# Substitutions in a minibinder against an L7Ae-like protein

The target was the 50S ribosomal protein L7Ae-like protein from Clostridia.

Target sequence: MESLKTAKKVVGCKQTRRAIQEGRASVLFLADDADPMLTAPLALEATMQGIEIVRAPTMTALGRHCGISVSAACAAIVR

Starting binder sequence: GQEEDLKEALHLLSYLAEEPGVDLEEEIAANPNLAEFWSLVIEYEQIAQEGSSEAARRRLRRIRRRLRRRARAVVRDLRRIIRRERRRRRRRR

Here is the predicted structure of the unmutated complex.
């Protein structure tokens, strides 16, 4: 499994959505404490495309996994 | 097809969730087609997070079929919201 800190990635729900739509996303990361209005449609779309979904307990935890100093609701590993 | 319509509906919902000129929660509450679709999206995600039992997988397949059947009408309704917002932006310069 690729490390999220060293992998090519996008962070933020807008960039993540775009990556999924363009077929570039290989793994979707979602924070469990994020607003479901933002995350639920992305999760379902990822499931439909066969994209692996990995969940973090909080937006802070997801930010740390991405190697950034801010929290994140969504991120994706991309090609 | 119905699968393509479902993908489009989810894409448009994601897009509108971040659109500052649109109150998506209010739009969903005011439109029975959107309200039903949204409740199914939320139910799907809640069940998918809870586990992978055979009963859960059966429920998810049923929900996904219901989503597909409603998707065309939902896409139509979401596109109306987007056109409305684009007209508002042009009038504001």
């Amino acid at each position: 499994m690729e490390s999220l800190k060293t992998a090519k990635k996008v962070v933020g729900c807008k960039q993540t959505r775009r990556a999924i739509q363009e077929g570039r996303a290989s793994v979707l990361f979602l924070a469990d404490d994020a607003d479901p209005m933002l995350t639920a449609p992305l999760a379902l779309e990822a499931t439909m495309q066969g994209i692996e979904i990995v969940r973090a307990p909080t937006m802070t935890a997801l930010g740390r996994h991405c190697g950034i100093s801010v929290s994140a609701a969504c991120a994706a590993i991309v090609r | 097809g119905q699968e393509e319509d479902l993908k489009e509906a989810l894409h448009l919902l994601s897009y509108l969730a971040e659109e500052p000129g649109v109150d998506l929660e209010e739009e969903i509450a005011a439109n029975p087609n959107l309200a039903e679709f949204w409740s199914l999206v939320i139910e799907y995600e809640q069940i998918a997070q809870e586990g992978s039992s055979e009963a859960a997988r059966r429920r998810l397949r049923r929900i996904r079929r219901r989503l597909r059947r409603r998707a065309r009408a939902v896409v139509r309704d979401l596109r109306r919201i987007i056109r409305r917002e684009r007209r508002r932006r042009r009038r504001r310069r």

Binding was never measured; all structures and outcomes here are computational predictions.

Round 1. L6I/E25D was predicted to be unfavorable for binding, so the starting design was kept. Binder Ile6 still lay against target Met48, but the shorter Asp25 only grazed target Met37, against which Glu25 had packed. Binder Glu3 also lost contact with target Met48, and binder Glu45 with target Ala40.

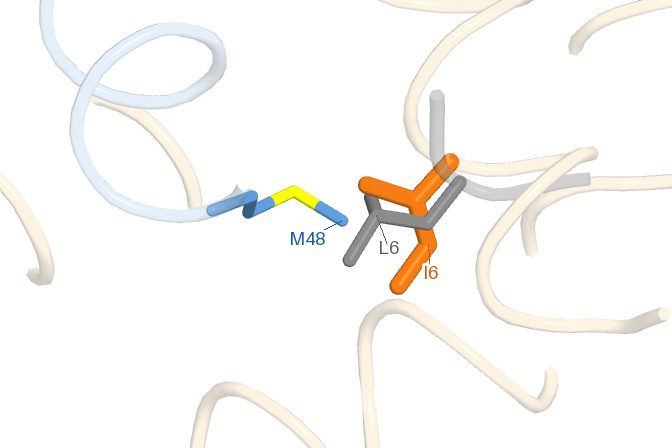
L6I beside target Met48, with the old side chain gray, the new one orange and the target blue. Dashes in these pictures mark polar contacts in a single prediction; only those that persist from model to model count as bonds in the text.

Round 2. Once E3I/L6Y was introduced, predicted binding became far weaker. Binder Glu3 and Leu6, in helix 1, had both rested against target Met48. The variant could not be placed reliably, so crowding by the larger tyrosine was only a possible explanation.

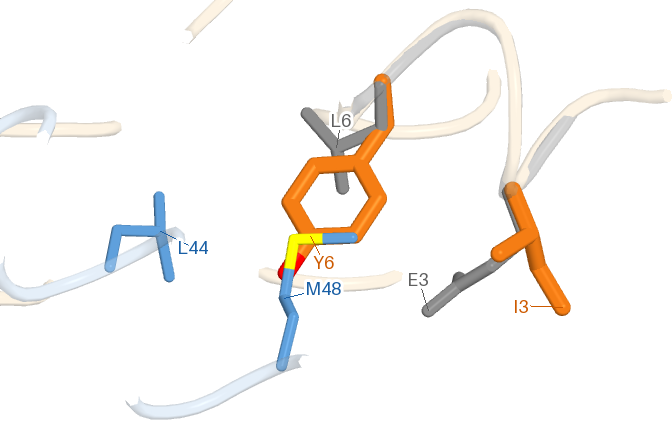
E3I/L6Y laid onto the earlier pose, with target Leu44 and Met48.

Round 3. After S14A/E25R, predicted affinity was far higher, and this became the best design so far. Binder Ala14 kept the serine's contact with target Arg17 and added target Leu42, a suitable neighbor for a nonpolar methyl group. In helix 2, binder Arg25 retained target Met37 and formed a salt bridge with target Asp35, which glutamate could not do. Either substitution could have driven the gain.

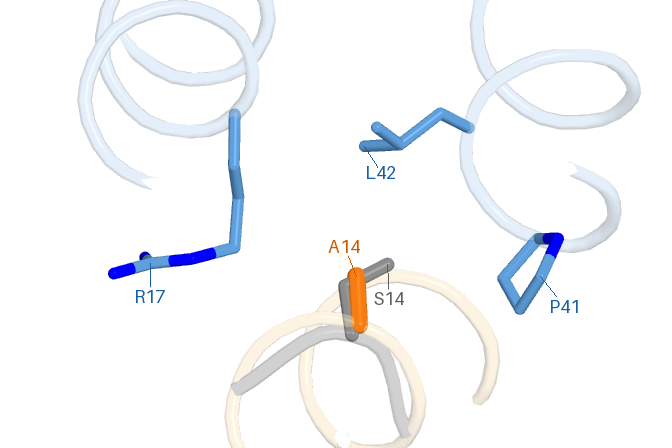
S14A with target Arg17, Pro41 and Leu42.

Round 4. As far as predicted binding went, I28V/E45K was strongly detrimental, and no dependable pose emerged. Binder Ile28 had contacted target Met37. Binder Glu45, in helix 3, had met the target by packing against Ala40 and Ala43, hydrogen-bonding to the Leu44 backbone and forming a salt bridge with Arg55. Lysine plausibly turned that attraction into repulsion.

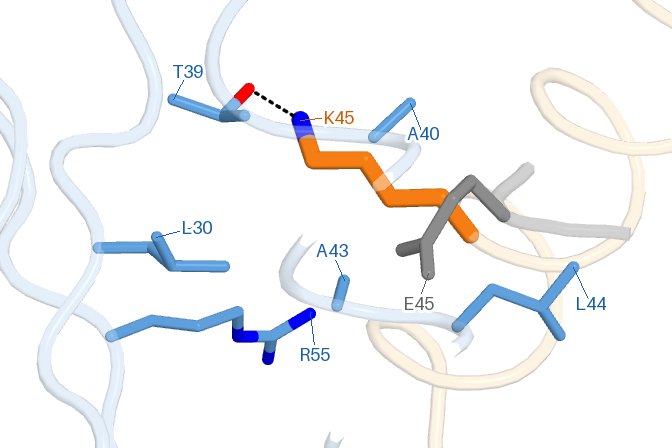
E45K with target Ala40, Ala43, Leu44 and Arg55.

Round 5. Following H11Q/V41M, the modelled complex showed severely impaired binding and an uncertain arrangement. Binder His11 had touched target Gln21, and binder Val41 had sat against target Ala40 and Leu44. Methionine may have been too long for that space, although it was not tested alone.

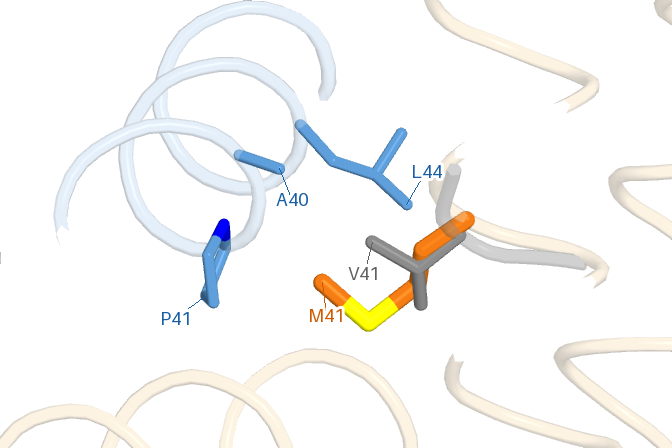
V41M laid onto the earlier pose, with target Ala40, Pro41 and Leu44.

Round 6. Computed binding strength for E3Y/K7E/A17H was far lower than for the best design so far. Binder Glu3 and Lys7 had contacted target Met48, while binder Ala17 had fitted against target Met37 and Leu38. A polar histidine ring might suit that nonpolar spot poorly, but the model was too uncertain to show it.

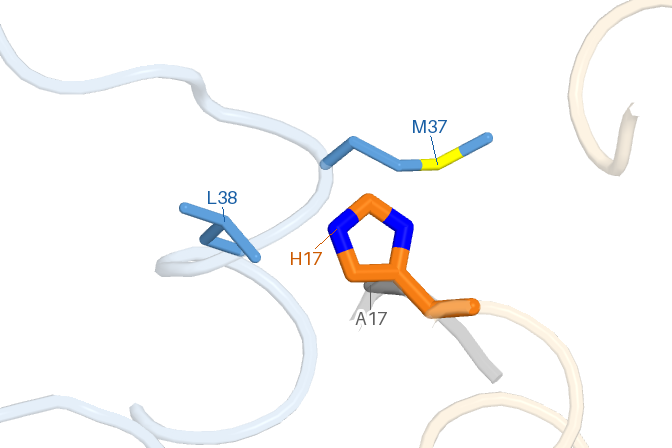
A17H with target Met37 and Leu38.

Round 7. L24R/E45Q had an unfavorable effect on predicted binding. Binder Arg24 preserved the leucine's contact with target Met37 and added a hydrogen bond to its backbone. Neutral binder Gln45, however, lost the salt bridge to target Arg55 and the hydrogen bond to target Leu44, a likely cost, and only brushed target Ala40 and Ala43. Elsewhere, binder His11 gained contact with target Arg17, while binder Ala17 lost target Met37.

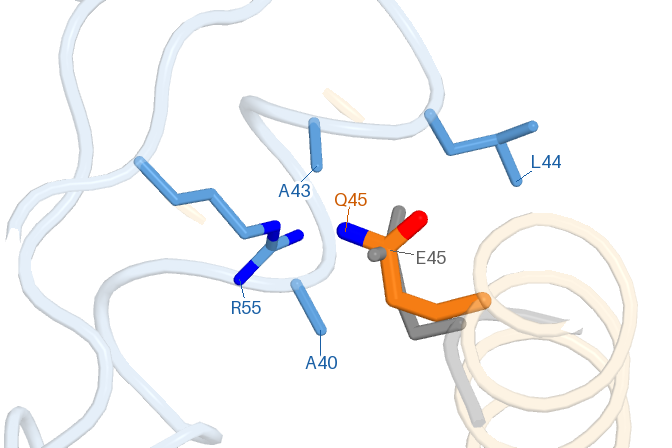
E45Q with target Ala40, Ala43, Leu44 and Arg55.

Round 8. Once E3I/R64H/L67K was introduced, the design became a much weaker binder in the prediction, with no reliable placement. Binder Glu3 and Arg64 had contacted target Met48, and binder Leu67, in helix 4, had only skimmed target Leu44. Replacing that leucine with a charged residue may have disturbed the binder's own packing.

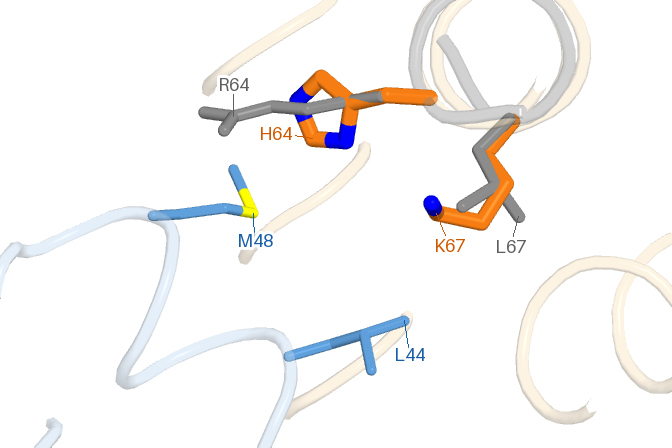
R64H/L67K with target Leu44 and Met48.

Round 9. After A17V/L67V, predicted affinity was far lower and the pose was unresolved. Branched valine may have crowded target Met37 and Leu38 where binder Ala17 had fitted. Shortening binder Leu67, a marginal neighbor of target Leu44, could instead have loosened the binder's fold.

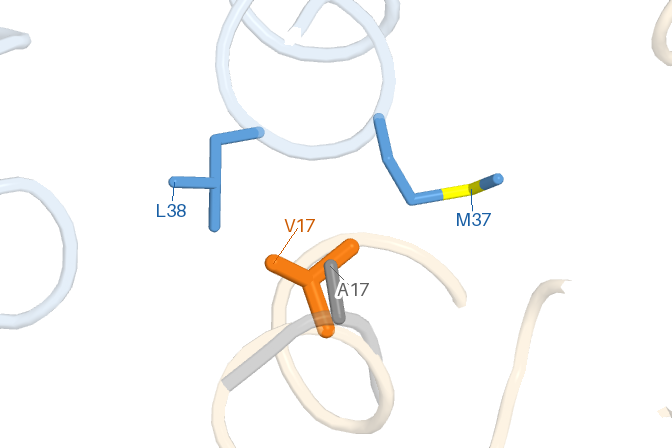
A17V laid onto the earlier pose, with target Met37 and Leu38.

Round 10. For predicted binding, H11R/Q49R/I82V was beneficial, and all three substitutions were carried forward with S14A/E25R. Binder Arg11 kept the histidine's contact with target Gln21 and added a salt bridge to target Glu45. Binder Arg49 stayed against target Arg55, as glutamine had, and paired with target Asp32. The new bridges probably outweighed repulsion between those neighboring arginines. Binder position 82 made no persistent target contact before or after.

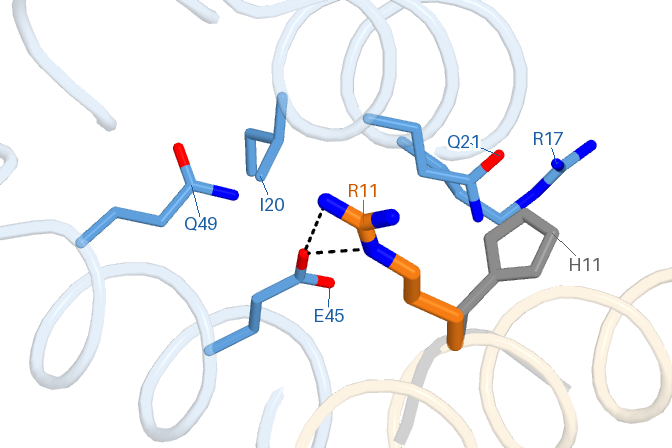
H11R with target Arg17, Gln21 and Glu45.

Round 11. Following A17F/R25N/E45M, predicted binding was greatly impaired, and the new contacts could not be trusted. The substitutions removed the charges behind two salt bridges, binder Arg25 to target Asp35 and binder Glu45 to target Arg55. They also put a bulky ring where binder Ala17 had met target Met37. Any of these could have contributed.

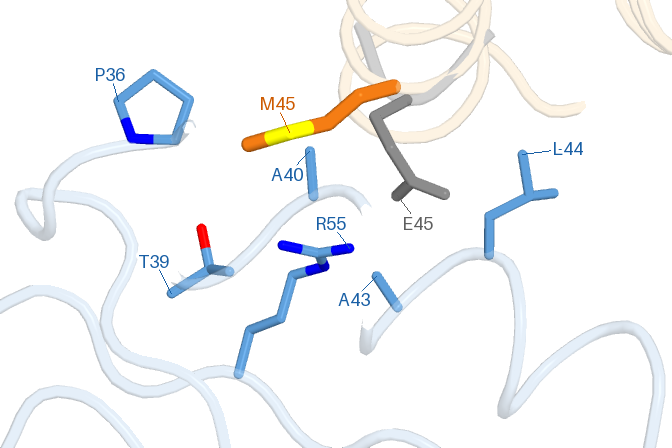
E45M laid onto the earlier pose, with target Ala40, Ala43, Leu44 and Arg55.

Round 12. Computed binding strength for E3R/K7I was higher than for the best design so far, which it replaced. Binder Arg3 hydrogen-bonded to the backbone of target Met48, a residue the glutamate had simply packed against. Binder Lys7 had by then been resting on target Glu45, whereas Ile7 lay against target Met48. Together, the pair appeared to suit both the methionine's polar backbone and its nonpolar side chain.

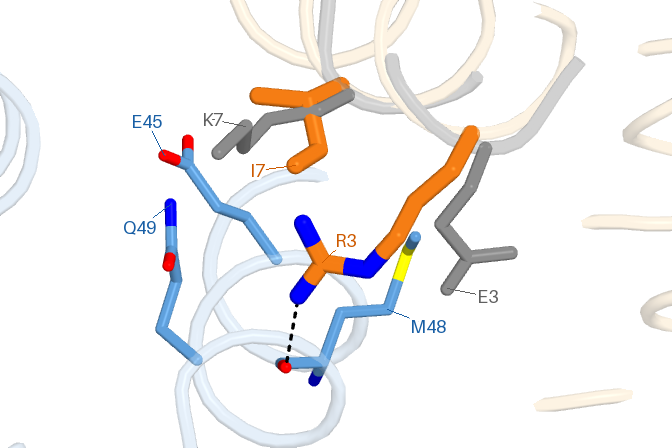
E3R/K7I with target Glu45, Met48 and Gln49.

Round 13. R11Y/R49Y was highly unfavorable for predicted binding and yielded no credible pose. Binder Arg11 and Arg49 had formed salt bridges with target Glu45 and Asp32, respectively. Uncharged tyrosines could replace neither bridge, and their rigid rings may also have fitted poorly.

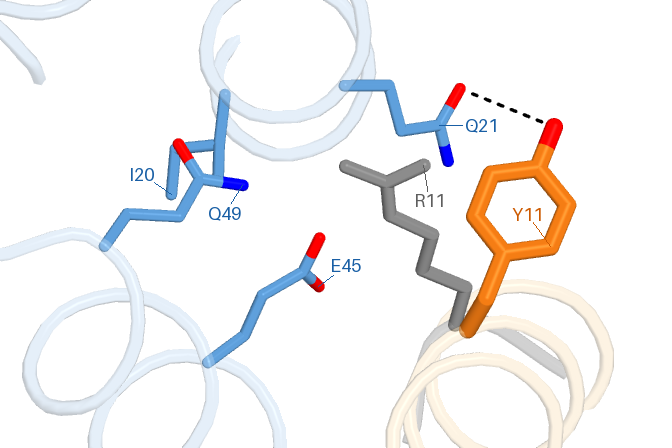
R11Y with target Ile20, Gln21 and Glu45.

Round 14. Once R3T/R11S was introduced, the design was expected to bind far more weakly. Binder Thr3 lost the backbone hydrogen bond to target Met48 and scarcely reached that residue. Binder Ser11 hydrogen-bonded to target Glu45 but gave up the salt bridge and the contact with target Gln21. Short polar side chains seemed unable to stand in for this pair of arginines.

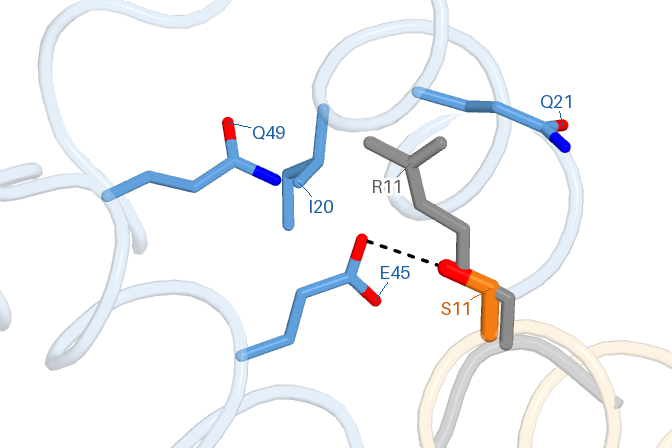
R11S with target Ile20, Gln21 and Glu45.

Round 15. After A14R/A17S/L24V, modelled affinity was much lower. Binder Arg14 kept the alanine's contact with target Arg17 and added target Leu38 and Pro41, while binder Ser17 and Val24 still met target Met37. However, binder Leu13 lost target Pro41, and binder Tyr15 lost target Arg17. A large positive side chain beside a target arginine may have unsettled helix 1, although the contacts did not fully explain so large a decline.

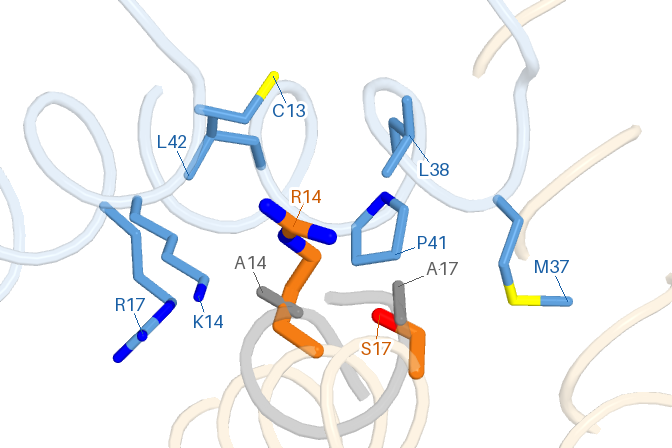
A14R/A17S with target Arg17, Met37, Leu38 and Pro41.

Round 16. As far as predicted binding went, W38Y/Y44L was detrimental. Binder Trp38 had spanned target Pro36, Met37 and Pro41, whereas the smaller Tyr38 reached only the methionine. Binder Leu44 preserved the tyrosine's contact with target Leu44. Binder Arg49 also stopped packing against target Asp32, and a new contact between binder Ala17 and target Leu38 apparently did not offset these losses.

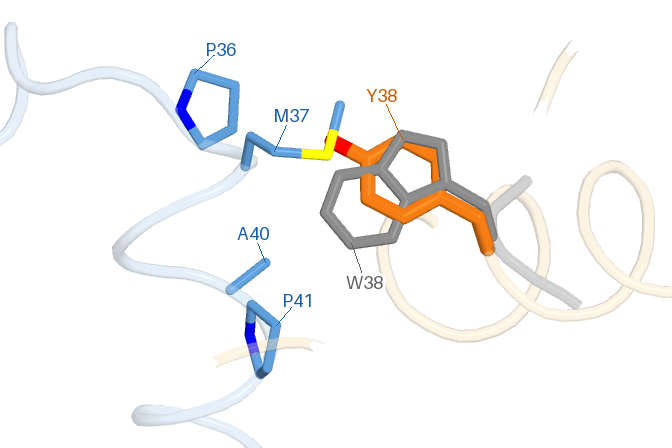
W38Y with target Pro36, Met37 and Pro41.

The best design overall came from round 12 and carried E3R/K7I/H11R/S14A/E25R/Q49R/I82V. It was predicted to bind far better than the starting design, and its interface was modelled with confidence.

Final binder sequence: GQREDLIEALRLLAYLAEEPGVDLREEIAANPNLAEFWSLVIEYEQIAREGSSEAARRRLRRIRRRLRRRARAVVRDLRRIVRRERRRRRRRR

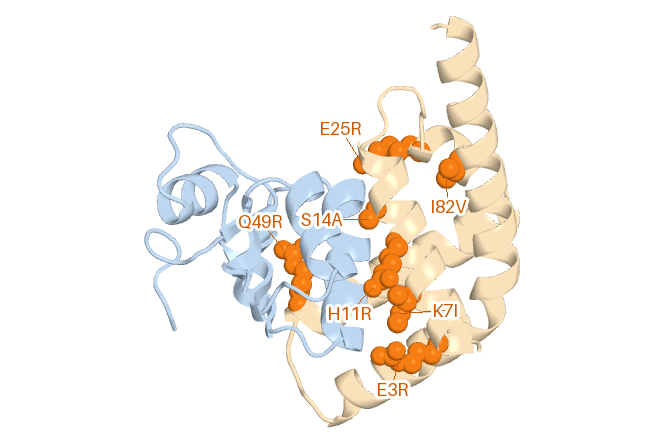
The final complex, with the target pale blue, the binder pale orange and side chains that differ from the start as orange spheres.

The predictions favored nonpolar packing along the target helix running from Pro36 to Met48. Binder Ala17, Leu24, Ile28 and the broad ring of Trp38 surrounded target Met37. Binder Leu10, Leu13, Val41 and Tyr44 covered target Ala40, Pro41 and Leu44, while binder Leu6 and Ile7 met target Met48. Around this center, the favored design placed long charged side chains: binder Arg11, Arg25 and Arg49 paired with target Glu45, Asp35 and Asp32, respectively, binder Glu45 paired with target Arg55, and binder Arg3 reached the target Met48 backbone.

Because substitutions always came in groups, preferences at single positions remained inferences. On the binder, the predictions favored small alanines at 14 and 17, and argued against removing the negative charge at 45, replacing the bridging arginines with neutral residues, adding bulk at 6 or 41, or shrinking Trp38.